The target is protein-L-isoaspartate O-methyltransferase from a Micrarchaeota archaeon, a member of an enzyme family that repairs aged proteins. The site is formed mostly by loops and strands, and the binder is a nanobody. All structures and binding effects described here are model predictions, and experiments might show otherwise.

Target sequence: MDSDAELVQQLLAGGWIRTERVKKAFLAVDRIFFVPEGARISAYEDYPMPIGYGQTISAPSVVAFMLEELDVQDGAKVLELGTGSGYNAALLSHLAGPKGKIVSVDIVPELTELAKNNLKKYGKAKNASLFSGDGSCGYDEEAPYDRIIVTAGMPYIEGHPLIKQLKADGKLIAPVGSRLHQDLILYSRGAYKKALPVMFVPLIGKCGFPRE

Starting nanobody: QVQLVESGGGLVQAGGSLRLSCAASGRTSSIYRVGWFRQAQGKEREFVATIGWRSGSTYYTNSVKGRFTISRDDATNTVYLQMNSLKPEDTAIYYCAALNGFSNRLPDEPENYQYWGQGTQVTVSS

The two are predicted to dock like this:
């Protein structure tokens, strides 16, 4: 695939993009701005790409699936844990619109700086605030959130501080389980639903996994 | 739970061909990717090829591109590795592995696969 438009067409055909809102977000946020320079020839492949520090930019189909399930409304305040390259933060910024706000946290300061640079080059994510630090217990300073998305595996979710940072009618999506066997959990209004098996990189921190 | 059984290994002359099979059984509907890895004597297990279970997307290590083809037969839940133009350095035990569920981990790393077959020996004589 040689363009963002072709990638979007493939994601539609595969059923990963299902709504017009998510389709428009993927069309507006060109993935090329968020891949390493040496990986640009493969930017539109449905494949995770290394971005350094043991982290990846997730495959577009995985990103699309999670955004469709999260259902970010216009004007939403969103917490993202695992900023990475900033790709998902840009998509969230588009979905939430100019009246919304994206708070994105990464424990790796170098990735936070990478994402800031990528978002600057992209140029259209002014409602995204990126922070460096241990986000595994959330980011209480900006709570509560309409939506919480976690892009790394968590050891637990029931009783987790993130639940207390979610608005009563908010939604959360996160991988939960061991390092090797996780389920993608959808949380809404007191109910925890297992969507499908997943295996994400570990969420490192006090309320996540220890460093190895 | 996913069970994987490899077959099709053997002894072949350089320049020859073999087709390896990896039959998957159990909870196969949740498989996300299947990969082939190989381990030569005295070396670490290395990536060969991977295929998306539903997407059919394929990726190959550089040394096998153009010679090896990974494919899937939906009817039998079997993944194949067609190996053409075999070289002595392709000699190894070949393993298939399955990754269950979505992942943002790199699919060319053995530690990112949860289920493994027993392996099948491929020996390429010069």
């Amino acid at each position: 695939m040689d363009s963002d438009a072709e990638l979007v067409q493939q994601l539609l055909a595969g059923g990963w993009i299902r709504t017009e809102r998510v389709k428009k977000a993927f069309l507006a946020v060109d993935r090329i701005f968020f891949v390493p320079e040496g990986a640009r020839i493969s930017a539109y492949e449905d494949y995770p790409m290394p971005i350094g520090y043991g982290q990846t930019i997730s495959a577009p189909s995985v990103v699309a699936f999670m955004l469709e399930e999260l259902d970010v409304q216009d004007g939403a305040k969103v917490l993202e844990l695992g900023t990475g390259s900033g790709y998902n933060a840009a998509l969230l910024s588009h979905l939430a619109g100019p009246k919304g706000k994206i708070v994105s946290v990464d424990i790796v300061p170098e990735l936070t700086e990478l994402a800031k640079n990528n978002l600057k080059k992209y140029g259209k994510a002014k409602n995204a605030s990126l922070f460096s630090g241990d986000g595994s217990c959330g980011y209480d300073e900006e709570a509560p959130y309409d939506r919480i998305i976690v892009t790394a595996g968590m050891p637990y979710i029931e009783g987790h501080p993130l639940i207390k940072q979610l608005k009563a009618d908010g939604k959360l999506i996160a991988p939960v389980g061991s390092r090797l066997h996780q389920d993608l959990i959808l949380y809404s209004r007191g109910a925890y639903k297992k969507a499908l098996p997943v295996m994400f990189v570990p969420l490192i921190g006090k309320c996540g996994f220890p460093r190895e | 739970q996913v069970q994987l059984v490899e077959s099709g290994g053997g002894l072949v002359q350089a320049g020859g061909s073999l087709r390896l099979s990896c039959a998957a059984s159990g909870r196969t509907s949740s498989i996300y990717r299947v990969g082939w890895f190989r381990q030569a004597q005295g070396k670490e297990r290395e990536f060969v090829a991977t295929i998306g279970w539903r997407s059919g997307s394929t990726y190959y290590t550089n040394s096998v591109k153009g010679r090896f083809t990974i494919s899937r037969d939906d009817a039998t839940n079997t993944v194949y590795l067609q190996m053409n133009s075999l070289k002595p350095e392709d000699t190894a035990i070949y393993y298939c592995a399955a990754l269950n569920g979505f992942s943002n981990r790199l699919p060319d790393e053995p530690e990112n696969y949860q289920y493994w077959g027993q392996g099948t020996q491929v020996t390429v004589s010069s």

Numbering is sequential along each chain, with no antibody scheme, and residues belong to the nanobody unless marked as the target's. At the outset, CDR3 makes most of the contacts, running along target P197 to V201 and reaching across to target Y47, P50 and T56. Each design is built on and compared with the reference, the best design so far, which is initially the starting nanobody.

Design 1 combines R54F, F102Y and Y115F. F102, in CDR3, sits among target W16, V62, F65, L196 and V198, while R54 (CDR2) and Y115 (CDR3) only graze target W16 and H181, respectively. Computed binding goes down. Neither new phenylalanine finds a lasting partner, and Y102 keeps its backbone hydrogen bonds but loses target V62 and V198. Poorer hydrophobic packing may be responsible, though no single substitution can be blamed.

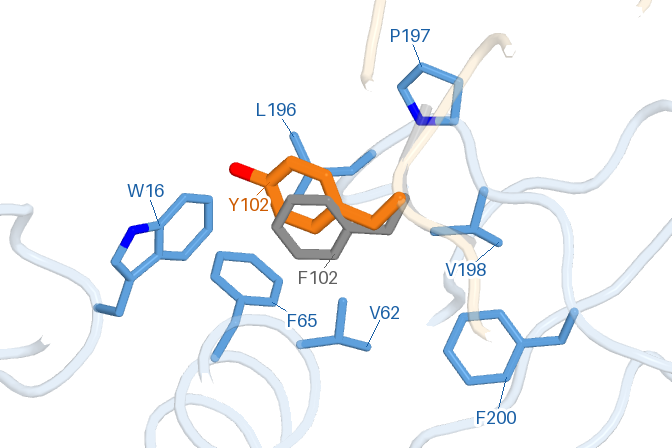
F102Y beside target W16, V62, F65 and V198, with the old side chain in gray, the new in orange and target residues in blue. Each close-up shows one of several predicted models, with close polar atoms joined by dashes; the discussion ignores those that don't recur across predictions.

Design 2 makes R105Q alone. This CDR3 arginine lies against target M199, F200 and V201 and hydrogen-bonds to the backbone of target R179 and F200. The substitution is predicted to diminish binding. Glutamine preserves the packing but makes neither bond, which suggests that the reach and hydrogen-bond donors of arginine matter here.

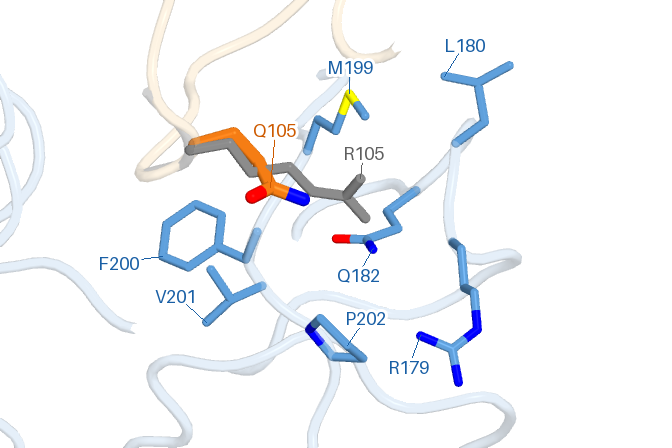
R105Q with target R179, M199, F200 and V201.

Design 3 carries G101V, F102Y and L106V, all in CDR3. G101 skims target P197 and V198, F102 occupies its hydrophobic patch, and L106 rests on target P50 and T56. The design outperforms the reference in silico and replaces it. V101 packs against target P197, V198 and M199, Y102 retains target W16, V62 and L196, and V106 keeps only target T56. N104 also gains a backbone hydrogen bond with target M199. Valine plausibly fills space that glycine left empty and steadies the loop, although its contribution is not isolated.

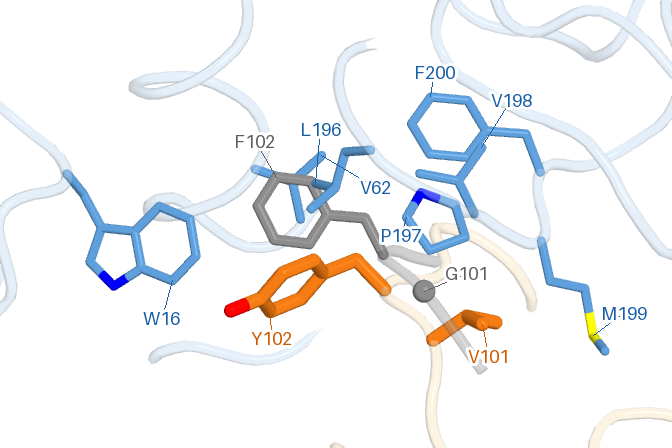
G101V and F102Y with target W16, V62 and P197 to M199.

Design 4 pairs V101F with Y102F, replacing the valine on target P197 to M199 and the tyrosine on target W16, V62 and L196. The pair is expected to hurt binding. F102 touches more of the patch, but F101 trades target P197 for H181, and L99 loses target M199. A ring at position 101 may be too bulky to sit where valine does.

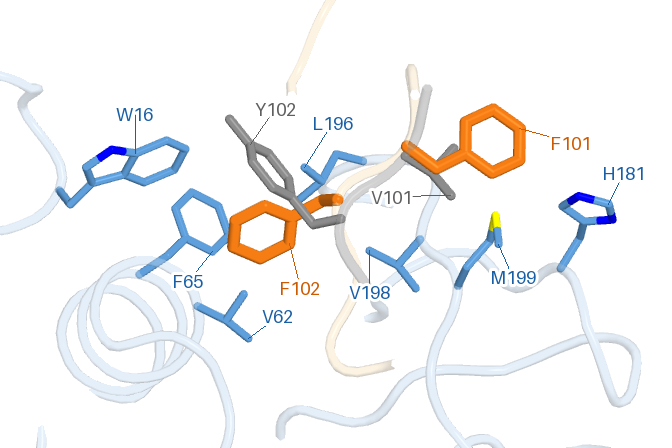
V101F and Y102F among target W16, V62, H181 and V198.

Design 5 introduces V101M and S103L. V101 covers target P197 to M199, and S103 hydrogen-bonds to the backbone of target M199. Computed binding goes down sharply. Methionine keeps the valine's contacts and adds target H181, but the leucine side chain cannot form the serine's bond. Neighbouring N104 also loses its bonds to target T56 and T151, so the added bulk probably disturbs the loop's polar contacts.

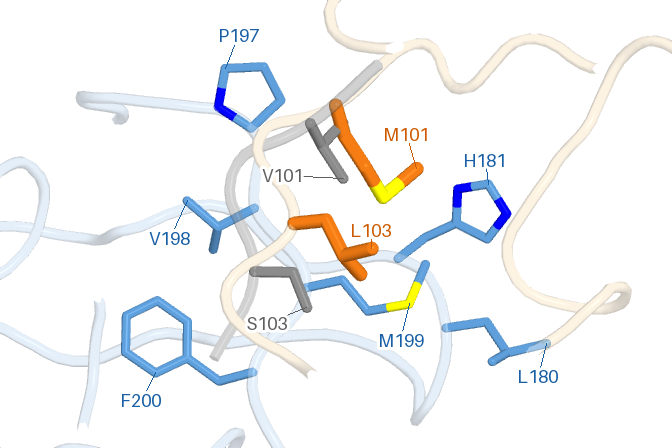
V101M and S103L near target H181, P197 and M199.

Design 6 combines R54W, R105I and E111Y. R54 has no stable contact, R105 bonds to the backbone of target R179 and F200, and E111, in CDR3, brushes target L180. The combination is predicted to be damaging. Y111 settles on target L180 and W54 just reaches target Q10, while I105 keeps the arginine's packing without its hydrogen bonds. As with R105Q, the missing bonds are a likely cost.

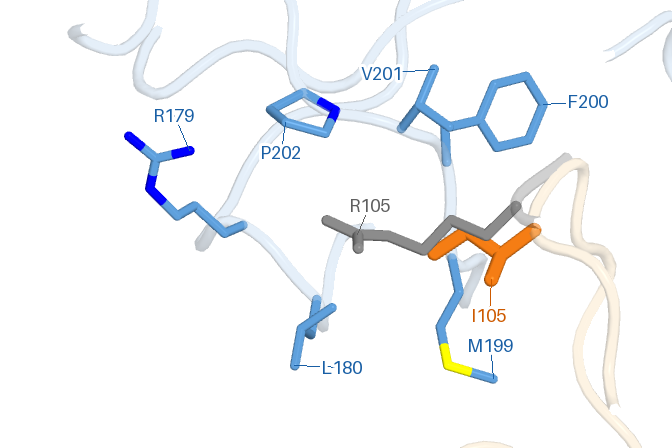
R105I beside target R179, M199, F200 and V201.

Design 7 makes Y32H, V101A and V106T. Y32, in CDR1, lightly touches target P48, A59 and V62, V101 lies on target P197 to M199, and V106 meets target T56. The design underperforms in silico. H32 has no persistent contact, A101 reaches only target V198, T106 shifts to target P50, and R105 loses its bond to target F200. Reduced nonpolar packing at position 101 may contribute.

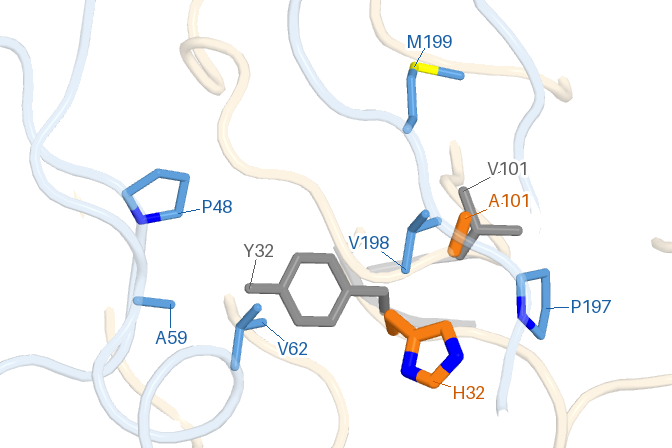
V101A and Y32H with target P48, A59, V62 and V198.

Design 8 tests G52Y, at a CDR2 position with no regular contact with the target. The substitution is predicted to boost binding, and this design becomes the reference. The tyrosine lies against target Y47 and P48, with no other contacts gained or lost. Aromatic rings pack well against both tyrosine and proline, so the benefit probably comes from covering this surface.

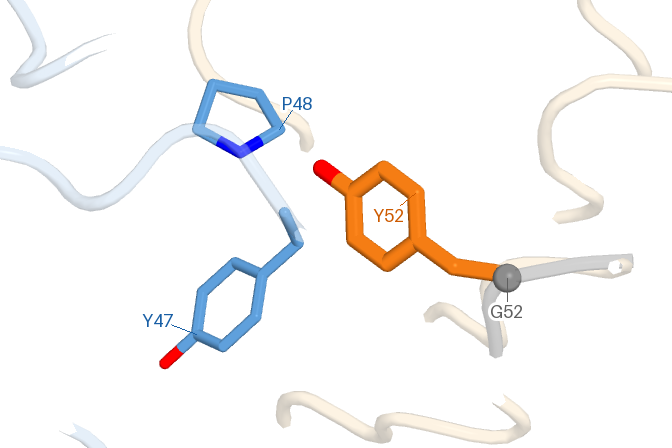
G52Y with target Y47 and P48.

Design 9 makes N104D. The asparagine side chain hydrogen-bonds to the backbone of target T151 and V201, while its main chain bonds to target T56 and M199. The substitution is expected to hurt binding. Aspartate retains all these bonds except that to target T151. It has nearly the same shape but lacks the amide donor, so the lost bond and the cost of burying a charge are likely causes.

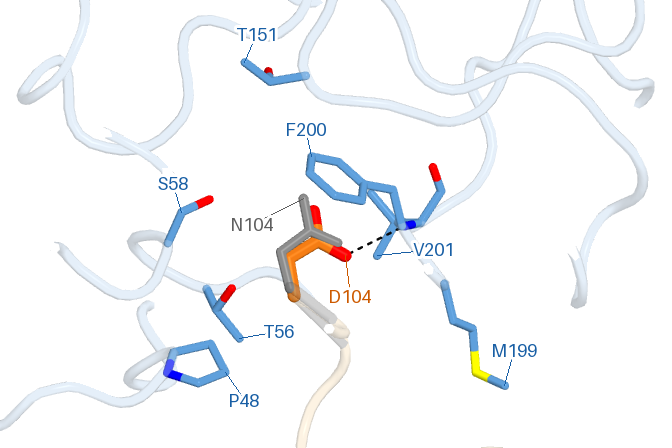
N104D among target T56, T151, M199 and V201.

Design 10 brings together Y32W, Y52H and N104F. Y32 grazes target P48 and A59, Y52 covers target Y47 and P48, and N104 bridges target T151 and V201. The set is predicted to be severely damaging. The nanobody cannot be placed reliably on the target, so there are no contacts to explain the result. A large nonpolar ring in the asparagine's polar niche is one possible cause.

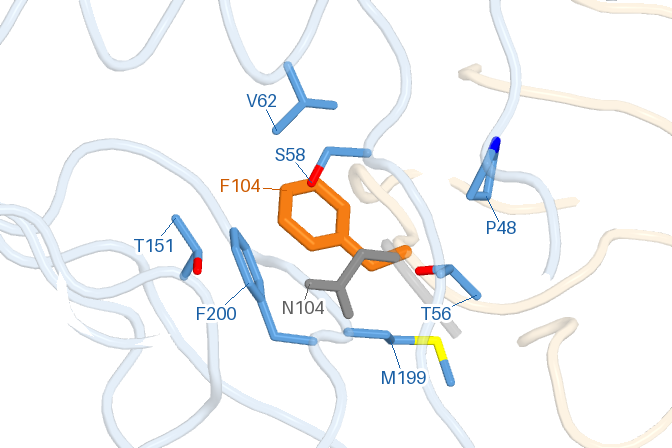
N104F with target T56, S58, T151 and F200.

Design 11 pairs G56R in CDR2 with N112Q in CDR3. G56 makes no sustained contact, and N112 only just reaches target M199. Computed binding goes up, and both substitutions enter the reference. The longer glutamine packs against target M199, a plausible source of the gain, whereas R56 finds no steady partner and any role it has is unexplained. Elsewhere, Y59 meets target P50, and Y102 leaves target W16 and L196 to lie against target A59 and hydrogen-bond to its backbone.

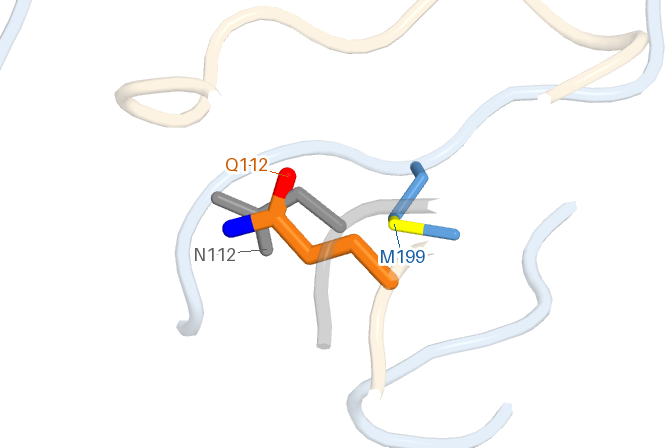
N112Q beside target M199.

Design 12 removes two hydroxyl groups through Y52F and Y102F. Y52 rests on target Y47 and P48, while Y102 bonds to target A59 and touches target V62, V198 and F200. The design underperforms by a wide margin in silico. F52 keeps the same partners, but F102 loses the bond and returns toward target W16 and L196. The bonds from S55 to target D46 and from R105 to target R179 also disappear. The contacts point to the Y102 hydroxyl, though a cost at position 52 cannot be excluded.

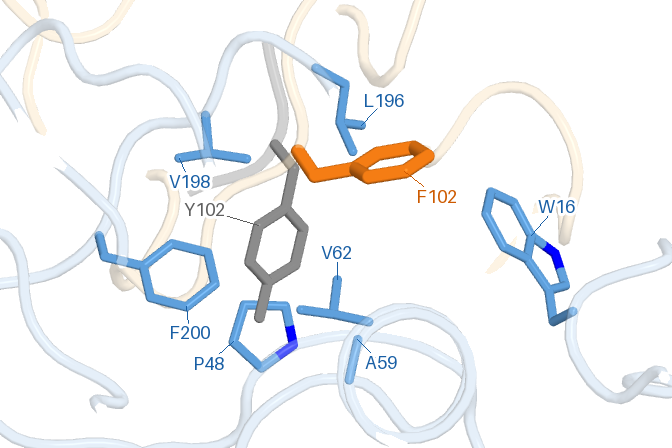
Y102F among target W16, A59, V62 and L196.

Design 13 carries Y52S, N104D and Q112N, altering the ring on target Y47 and P48, the amide bonded to target T151 and V201, and the glutamine on target M199. Together they are predicted to diminish binding greatly. S52 bonds to the backbone of target D46 but gives up the ring's packing, D104 loses both side-chain bonds, and N112 scarcely reaches target M199. Losses in three separate places probably add up.

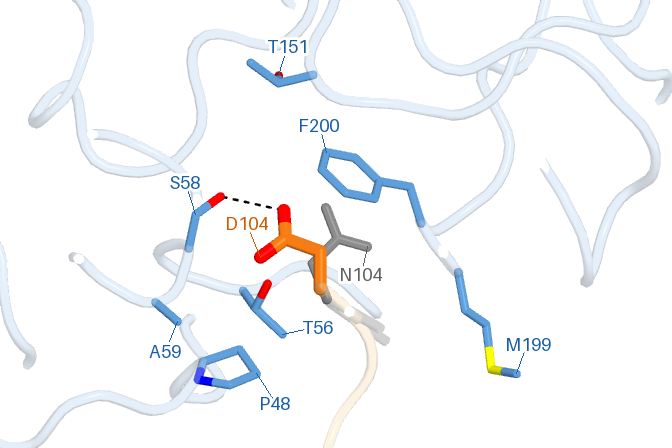
N104D near target T56, T151, M199 and F200.

Design 14 makes S55K in CDR2, where serine touches target D46 and hydrogen-bonds to its backbone. Computed binding goes down. Lysine stays against target D46 but loses the bond, and N104 exchanges its bond to target T151 for one to target S58. Despite the acidic surroundings, a short hydroxyl side chain appears to suit this position better than a long, positive one.

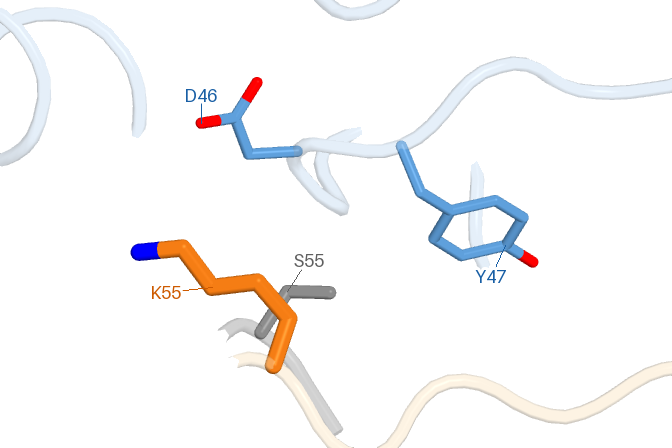
S55K beside target D46 and Y47.

Design 15 introduces S55D, Y59D and N104D. In the reference, S55 bonds to target D46, Y59 in CDR2 leans on target P50, and N104 bonds to target T151 and V201. The substitutions are expected to hurt binding badly. D55 lies near the like charge of target E45, D59 loses contact, and D104 again lacks the bond to target T151. Charge repulsion and lost packing likely compound the penalty seen for N104D alone.

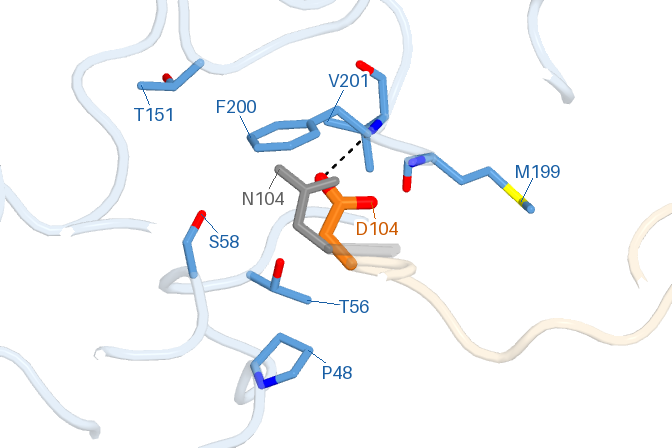
N104D with target S58, T151, F200 and V201.

Design 16 combines S55G and N104S, shortening the residue bonded to target D46 and the one bonded to target T151 and V201. Computed binding goes down steeply. G55 makes a main-chain bond to target Y47 in place of the bond to target D46, and S104 holds target V201 but not T151. Serine may be too short to bridge the two, and shifted contacts at R54 and S57 suggest that glycine lets CDR2 rearrange.

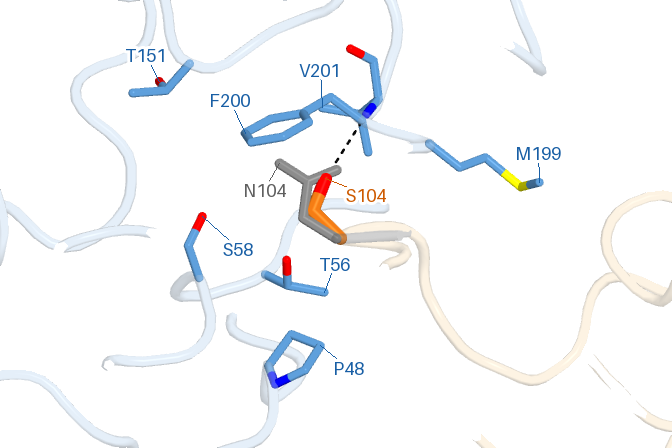
N104S among target T56, T151, F200 and V201.

The best design overall is design 11, which carries G52Y, G56R, G101V, F102Y, L106V and N112Q. It far outperforms the starting nanobody in silico, and its interface is predicted with confidence.

Final nanobody: QVQLVESGGGLVQAGGSLRLSCAASGRTSSIYRVGWFRQAQGKEREFVATIYWRSRSTYYTNSVKGRFTISRDDATNTVYLQMNSLKPEDTAIYYCAALNVYSNRVPDEPEQYQYWGQGTQVTVSS

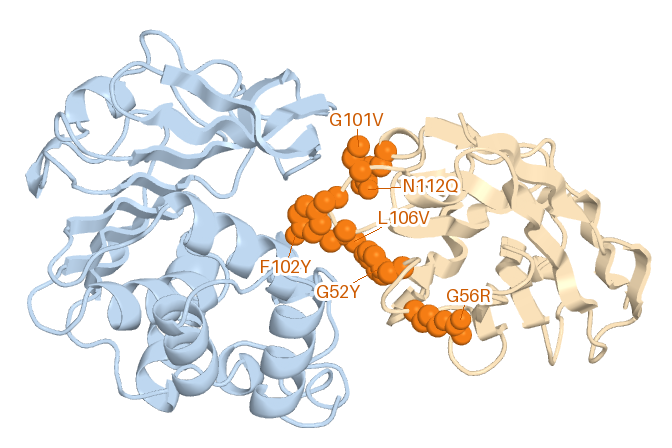
The final complex, with the target in pale blue, the nanobody in pale orange and side chains that differ from the start as orange spheres.

The predictions favor a CDR3 that follows target P197 to V201 and hydrogen-bonds to the target's backbone. Single substitutions support asparagine at 104, bridging target T151 and V201, and arginine at 105, reaching target R179. Combined substitutions suggest a compact hydrophobic valine at 101, tyrosine at 102 to bond to target A59, and both serine at 103 and glutamine at 112 against target M199. In CDR2, the predictions favor tyrosine at 52 over target Y47 and P48, and serine at 55 bonded to target D46, with Y59 resting on target P50.

They disfavor replacing these hydrogen-bonding side chains, even when packing is preserved. Other changes to avoid, each seen only in combination, are a bulky or very small residue at 101 and a negative charge near target E45. Extra hydrophobic contact does not appear to compensate for lost hydrogen bonds to this target's backbone.